# Reshaping a minibinder, replacement by replacement

Our target was deoxyuridine 5'-triphosphate nucleotidohydrolase.

Target sequence: MPCSEDIAAVSPSKRARPSEAPQRLRFMRLSEHATAPTRGSALAAGFDLYSAYDYTIPPMEKALVKTDIQIALPSGCYGRVAPRSGLAAKHFIDVGAGVIDEDYRGNVGVVLFNFGKEKFEVKKGDRIAQLICERIYYPEIEEVQGLEDTERGAGGFGSTGKN

Starting binder: VHLTKEEIKEALEEMIELLEEAEDDDEEEYEITEKMKEILRWYLELLEEIDENSEQGRRYFYIMRRFLRMAYRYLLRRRLNQ

Every structure and binding outcome you will meet here was predicted by a model, and none was measured.

## Trial 1

We began with p.Leu46Asn/p.Ile63Val/p.Arg79Val. Leu46, on the binder's second helix, rested against target Met60. On its third helix, Ile63 touched target Met60, Phe113 and Phe115, while Arg79 had no lasting contact.

Introducing these replacements lowered the predicted affinity. Asn46 let go of the target and Val63 no longer reached target Phe113, although binder Arg59 gained a salt bridge to target Glu61. Thinner hydrophobic packing probably outweighed that gain.

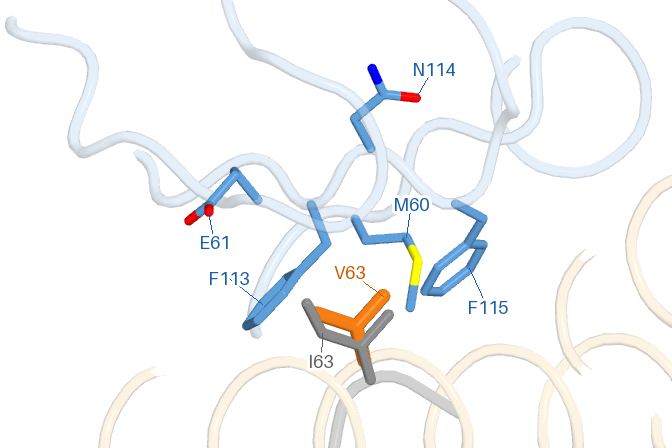
Here is p.Ile63Val, old side chain gray and new orange, with target residues including Met60, Phe113 and Phe115 in blue. Only one of the repeated predictions is pictured each time, with dashes for its possible hydrogen bonds; some don't hold up in repeat predictions, and the text doesn't count them.

## Trial 2

Next came p.Glu38Lys/p.Ile39Val/p.Tyr43Trp, all on helix 2. Glu38 formed a salt bridge with target Lys117, and Ile39 touched target Phe92 and Gly116. Tyr43 leaned on target Met60 and hydrogen-bonded to target Phe115's backbone.

This yielded a binder predicted to grip far less firmly than the current lead, still the starting design. It could not be placed reliably, so charge repulsion from target Lys117 was only one possible cause.

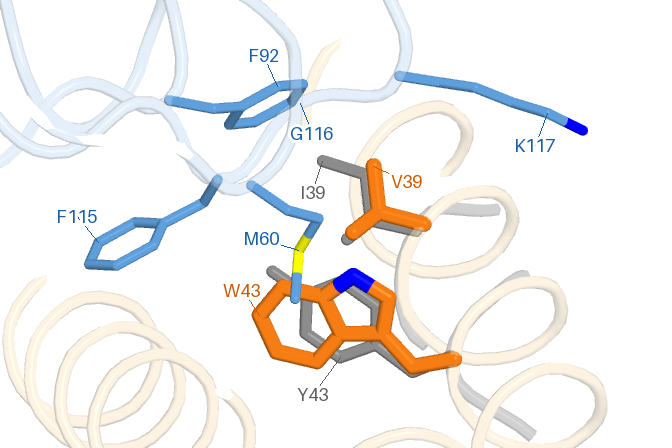
This shows p.Ile39Val/p.Tyr43Trp with target Met60, Phe92 and Phe115.

## Trial 3

In p.Leu18Pro/p.Tyr43Trp, the same tyrosine changed alongside Leu18, a helix 1 residue with no steady target contact.

Relative to the current lead, modelled binding deteriorated sharply. Trp43 touched target Met60 and Phe115 but lacked the backbone hydrogen bond, and binder Phe67 lost target Phe92. The missing hydroxyl may have mattered, but proline could also have disrupted helix 1.

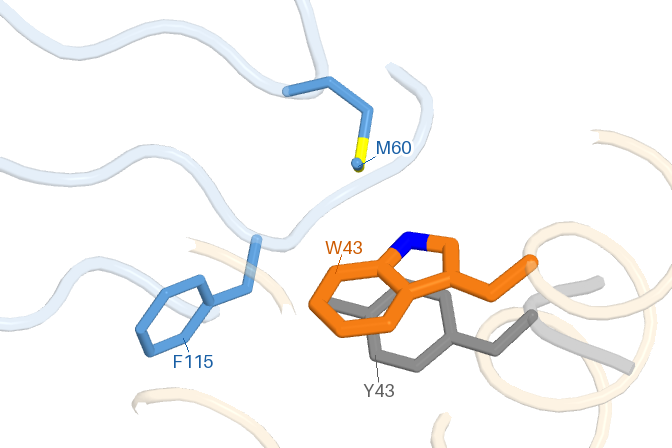
Here p.Tyr43Trp appears beside target Met60 and Phe115.

## Trial 4

With p.Met64Trp/p.Arg66Ser/p.Leu76Phe we moved to helix 3. Met64 touched target Met60, and Leu76 had no stable partner. Arg66 was busy on the target: it paired with Asp94, hydrogen-bonded to Val95's backbone and lay against Phe113 and Phe115.

Honestly, the prediction looked like a large step backward. No trustworthy arrangement emerged. Serine was presumably too short to do arginine's jobs, though the bulky tryptophan may have contributed.

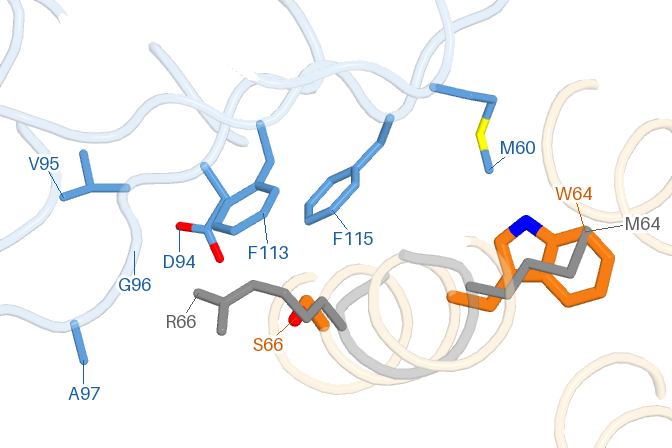
We see p.Met64Trp/p.Arg66Ser with target Met60, Asp94, Phe113 and Phe115.

## Trial 5

Then came p.Glu38Asp/p.Tyr60Lys. Binder Glu38 paired with target Lys117, and binder Tyr60 touched target Met60.

The outcome was a computed stabilization of the complex, and this design became the current lead. Asp38 kept the salt bridge and Lys60 still touched target Met60, so the contacts did not explain the gain.

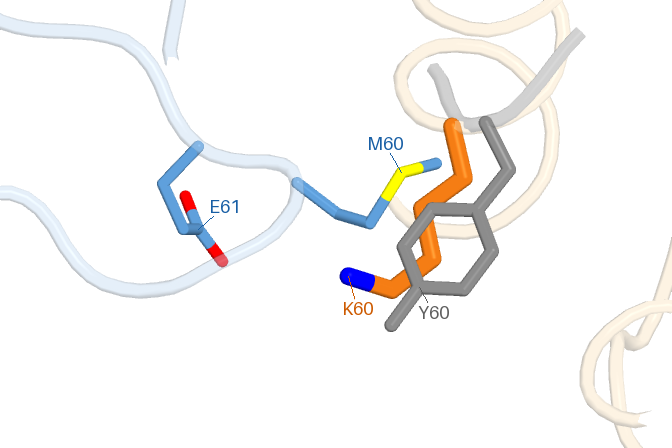
This is p.Tyr60Lys near target Met60 and Glu61.

## Trial 6

In p.Glu28Asp/p.Tyr62His, binder Glu28 had no steady contact, while Tyr62 lay against target Phe113.

Introducing the pair kept predicted affinity about level, and the current lead stayed. His62 only grazed target Phe113, which suggested that close packing from this position was not essential.

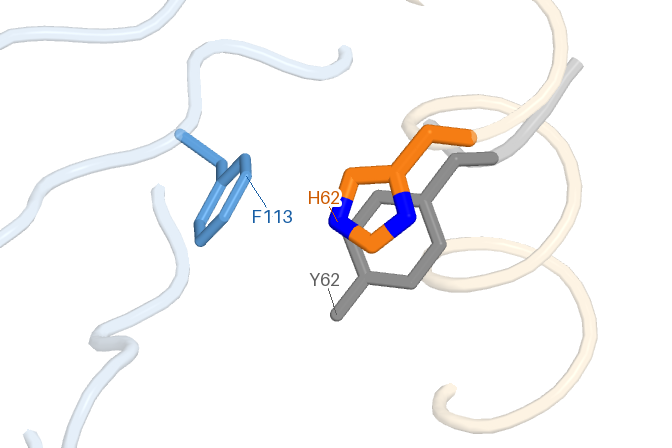
Here p.Tyr62His appears with target Phe113.

## Trial 7

Next was p.Glu28Gln/p.Ile39Ser/p.Trp42Glu. Binder Glu28 sat outside the interface, Ile39 rested on target Phe92, and Trp42 spanned target Pro59, Met60, Gly116 and Lys117.

The resulting binder was expected to grip far less firmly than the current lead. Its position on the target was uncertain. Making two hydrophobic residues polar plausibly removed much of helix 2's binding surface.

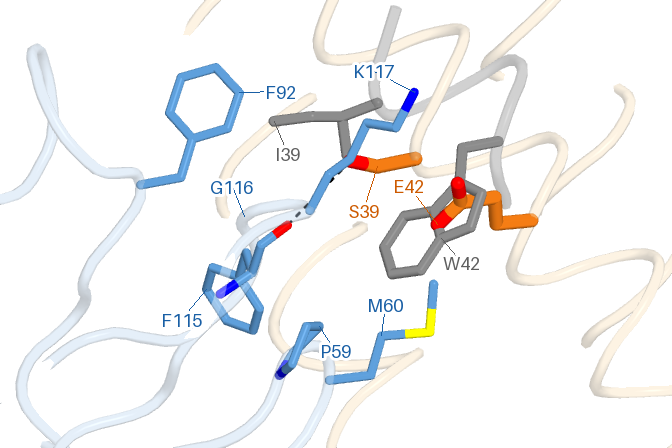
This shows p.Ile39Ser/p.Trp42Glu with target Met60, Phe92 and Lys117.

## Trial 8

The replacements p.Ile63Phe/p.Met70Phe/p.Ala71Ile enlarged three side chains on helix 3. Ile63 touched target Met60, Glu61, Phe113 and Phe115; Met70 touched target Phe92 and Phe115; Ala71 made no lasting contact.

Against the current lead, predicted binding improved, and all three were carried forward. Phe63 added target Lys62, Phe70 added target Ala88 and Asp94, and Ile71 stayed off the interface. The rings may have filled the surface more completely, but no single replacement could take the credit.

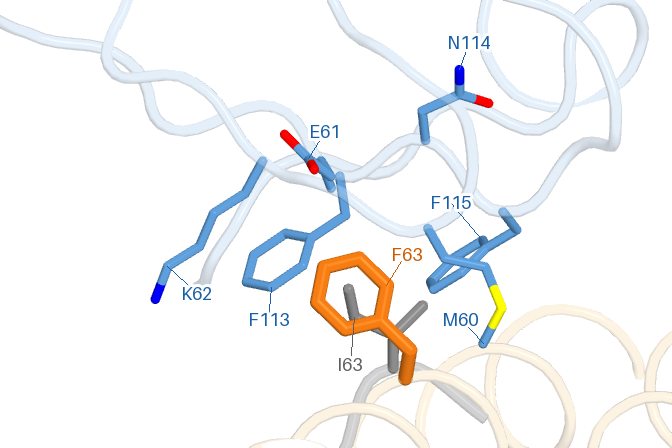
We see p.Ile63Phe with target Met60, Lys62, Phe113 and Phe115.

## Trial 9

That brought us to p.Trp42Tyr/p.Tyr62Leu/p.Met64Ser. Trp42 touched target Met60 and Lys117, Tyr62 touched target Phe113, and Met64 also met target Met60.

Frankly, this mutant looked like a major setback in the model. Tyr42 retained only target Met60, Leu62 and Ser64 fell out of contact, and binder Phe67 lost target Phe92. Several packing losses probably added up.

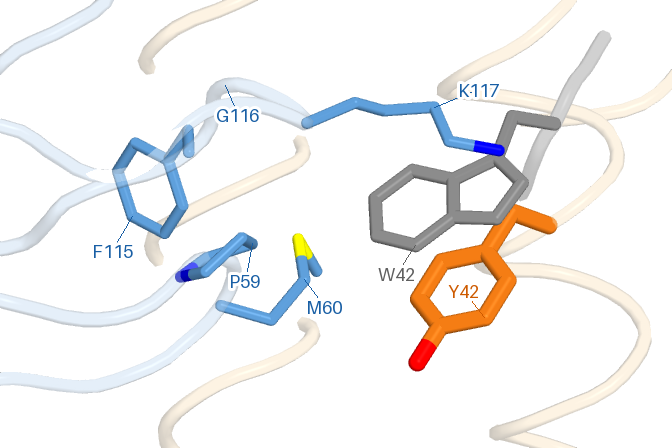
Here is p.Trp42Tyr beside target Met60, Gly116 and Lys117.

## Trial 10

In p.Ile39Leu/p.Trp42Glu, the binder's isoleucine had touched target Phe92, Gly116 and Lys117, and its tryptophan target Met60 and Lys117.

The predicted outcome was a less stable complex than the current lead's. Leu39 kept those partners and Glu42 formed a salt bridge with target Lys117, but binder Asp38 lost its own. Positions 42 and 64 also lost target Met60, and binder Phe67 lost target Phe92. Trading one charge pair for another apparently could not repay the lost packing.

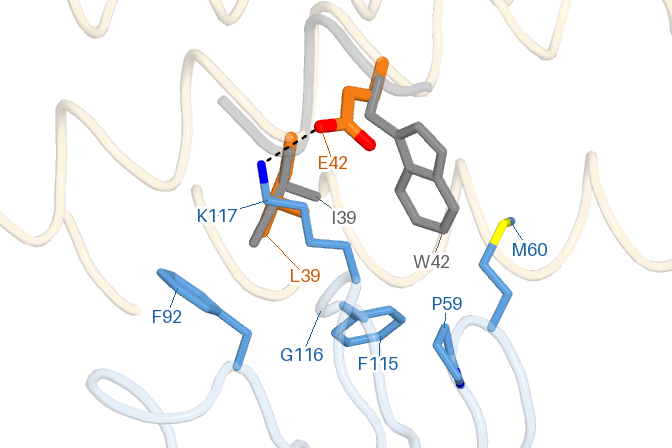
This shows p.Ile39Leu/p.Trp42Glu with target Met60, Phe92 and Lys117.

## Trial 11

With p.Asp38Glu/p.Gln56Glu/p.Phe63Ile, two starting residues returned. Asp38 had paired with target Lys117, Gln56 had no steady partner, and Phe63 had touched target Met60, Glu61, Lys62, Phe113 and Phe115.

Introducing them left predicted affinity roughly unchanged, so the current lead remained. Glu38 kept the salt bridge, while Ile63 held target Met60, Phe113 and Phe115. This hinted, without proving it, that the earlier gains owed more to binder Lys60 and to Phe70 or Ile71.

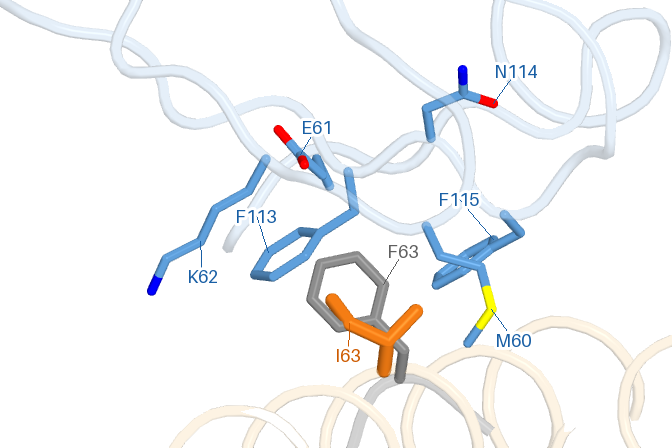
Here p.Phe63Ile appears with target Met60, Phe113 and Phe115.

## Trial 12

Next came p.Tyr62Leu/p.Met64Lys/p.Arg66Met. Tyr62 touched target Phe113, Met64 touched target Met60, and Arg66 paired with target Asp94 while lying on target Phe113 and Phe115.

This yielded a far weaker modelled grip than the current lead's. Met66 kept both aromatic contacts but lost the salt bridge, a likely cause. However, Leu62 also disengaged, and although Lys64 still reached target Met60, binder Lys60 no longer did.

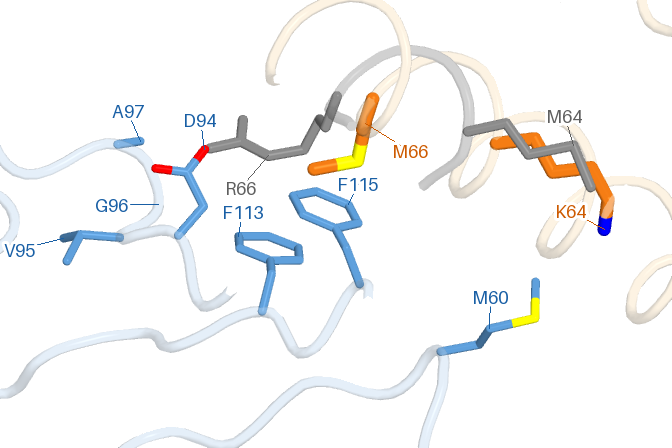
We see p.Met64Lys/p.Arg66Met with target Met60, Asp94, Phe113 and Phe115.

## Trial 13

The pair p.Asp38Gln/p.Phe67Met changed the acid facing target Lys117 and a ring touching target Phe92 and Phe115.

Relative to the current lead, computed binding deteriorated. Gln38 lost steady contact, and Met67 kept only target Phe115. Binder Phe70 picked up target Ile93, but that seemingly did not offset the missing charge and ring.

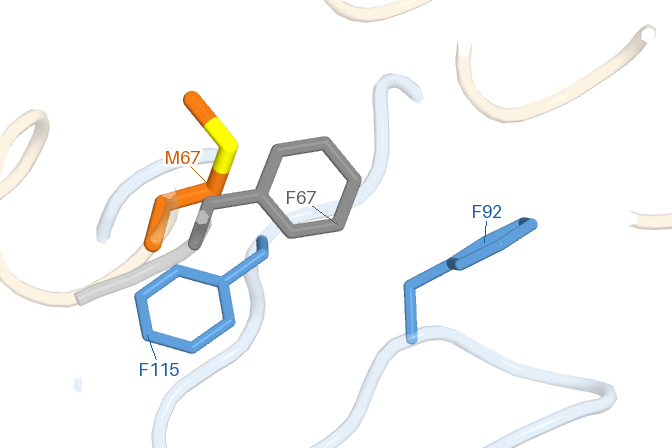
This is p.Phe67Met beside target Phe92 and Phe115.

## Trial 14

In p.Phe67Ile/p.Phe70Trp, both binder rings had touched target Phe92 and Phe115, with Phe70 also reaching target Ala88 and Asp94.

Honestly, this prediction looked like a step backward. Trp70 kept the same partners, but Ile67 lost target Phe92, as methionine had, and binder Ile39 lost target Gly116. Position 67 probably needed its ring to span both target phenylalanines, though tryptophan's bulk could have played a part.

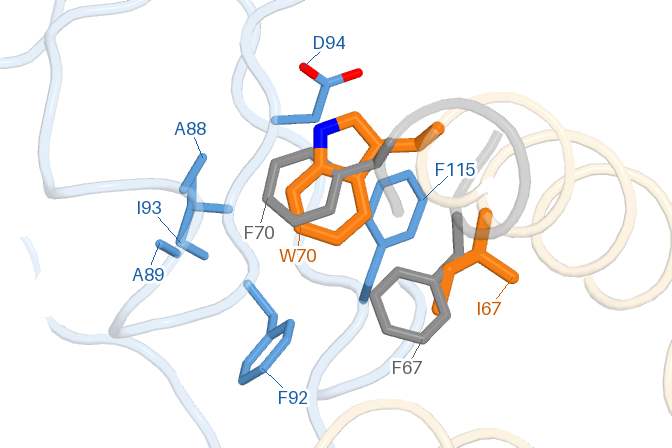
Here is p.Phe67Ile/p.Phe70Trp with target Ala88, Phe92, Asp94 and Phe115.

## Trial 15

Then came p.Phe63Tyr/p.Arg73Gln. Phe63 lay against target Met60 through Lys62, Phe113 and Phe115, and Arg73 formed a salt bridge with target Asp94.

The modelled outcome was a complex less stable than the current lead's. Tyr63 gained a hydrogen bond to target Lys62's backbone, while Gln73 lost contact. The broken salt bridge may have cost more than the hydroxyl returned.

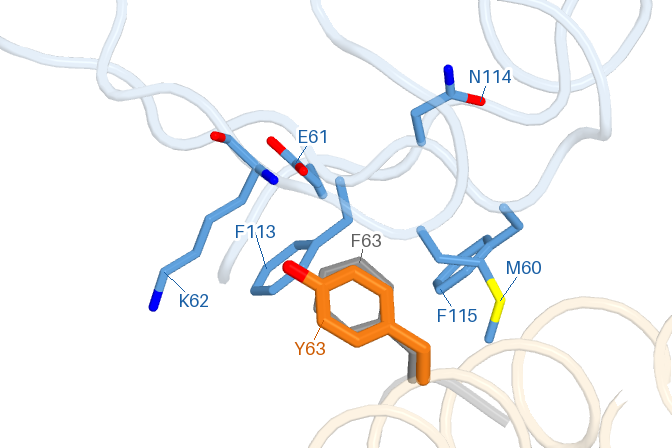
This shows p.Phe63Tyr with target Met60, Lys62, Phe113 and Phe115.

## Trial 16

In p.Phe63Lys/p.Arg66Gln, that same ring changed together with Arg66, the partner of target Asp94, Phe113 and Phe115.

Introducing these replacements greatly lowered predicted affinity. Lys63 paired with target Glu61 and hydrogen-bonded to target Met60's backbone but left both target rings, and Gln66 kept only target Phe115. Binder Tyr62 lost target Phe113 too. The new polar bonds apparently could not make up for the aromatic packing and the bridge to target Asp94.

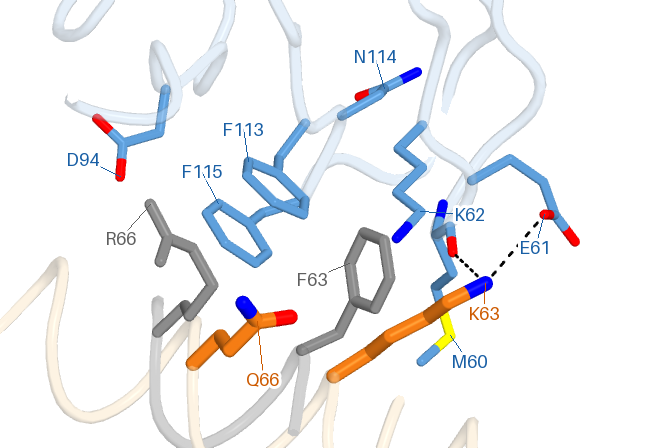
We see p.Phe63Lys/p.Arg66Gln with target Met60, Glu61, Asp94, Phe113 and Phe115.

## What this target wanted

The best design came from trial 8 and was predicted to bind far better than the start. It carried p.Glu38Asp/p.Tyr60Lys/p.Ile63Phe/p.Met70Phe/p.Ala71Ile.

Final binder: VHLTKEEIKEALEEMIELLEEAEDDDEEEYEITEKMKDILRWYLELLEEIDENSEQGRRKFYFMRRFLRFIYRYLLRRRLNQ

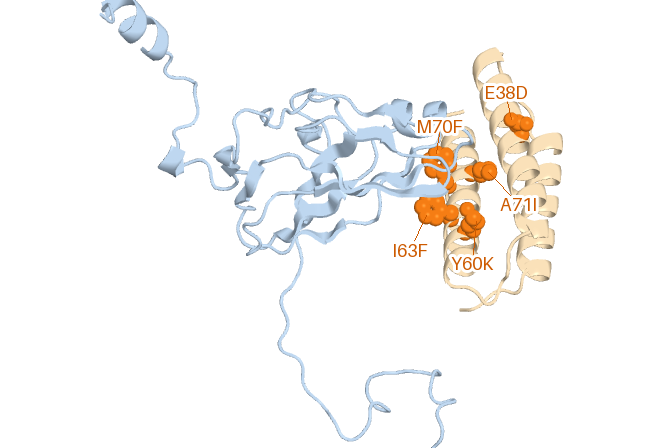
The whole final complex shows the target in pale blue, the binder in pale orange and side chains changed from the start as orange spheres.

So what should you take away? The predictions favored hydrophobic cover over target Met60, Phe92, Phe113 and Phe115. Binder Ile39, Trp42 and Tyr43 supplied it from helix 2, with the tyrosine adding a backbone hydrogen bond. Helix 3 supplied phenylalanine or isoleucine at 63, along with Met64, Phe67 and Phe70. Around that patch, the predictions favored complementary charges: either acid at binder position 38 for target Lys117, and arginines at 66 and 73 for target Asp94. Lysine suited binder position 60, and histidine was tolerated at 62.

They disfavored designs that made the central packing residues small or charged, removed those salt bridges, or put proline in a helix. Every design lacking binder Arg66 fared far worse. Since replacements always came in groups, each of these preferences remained an inference.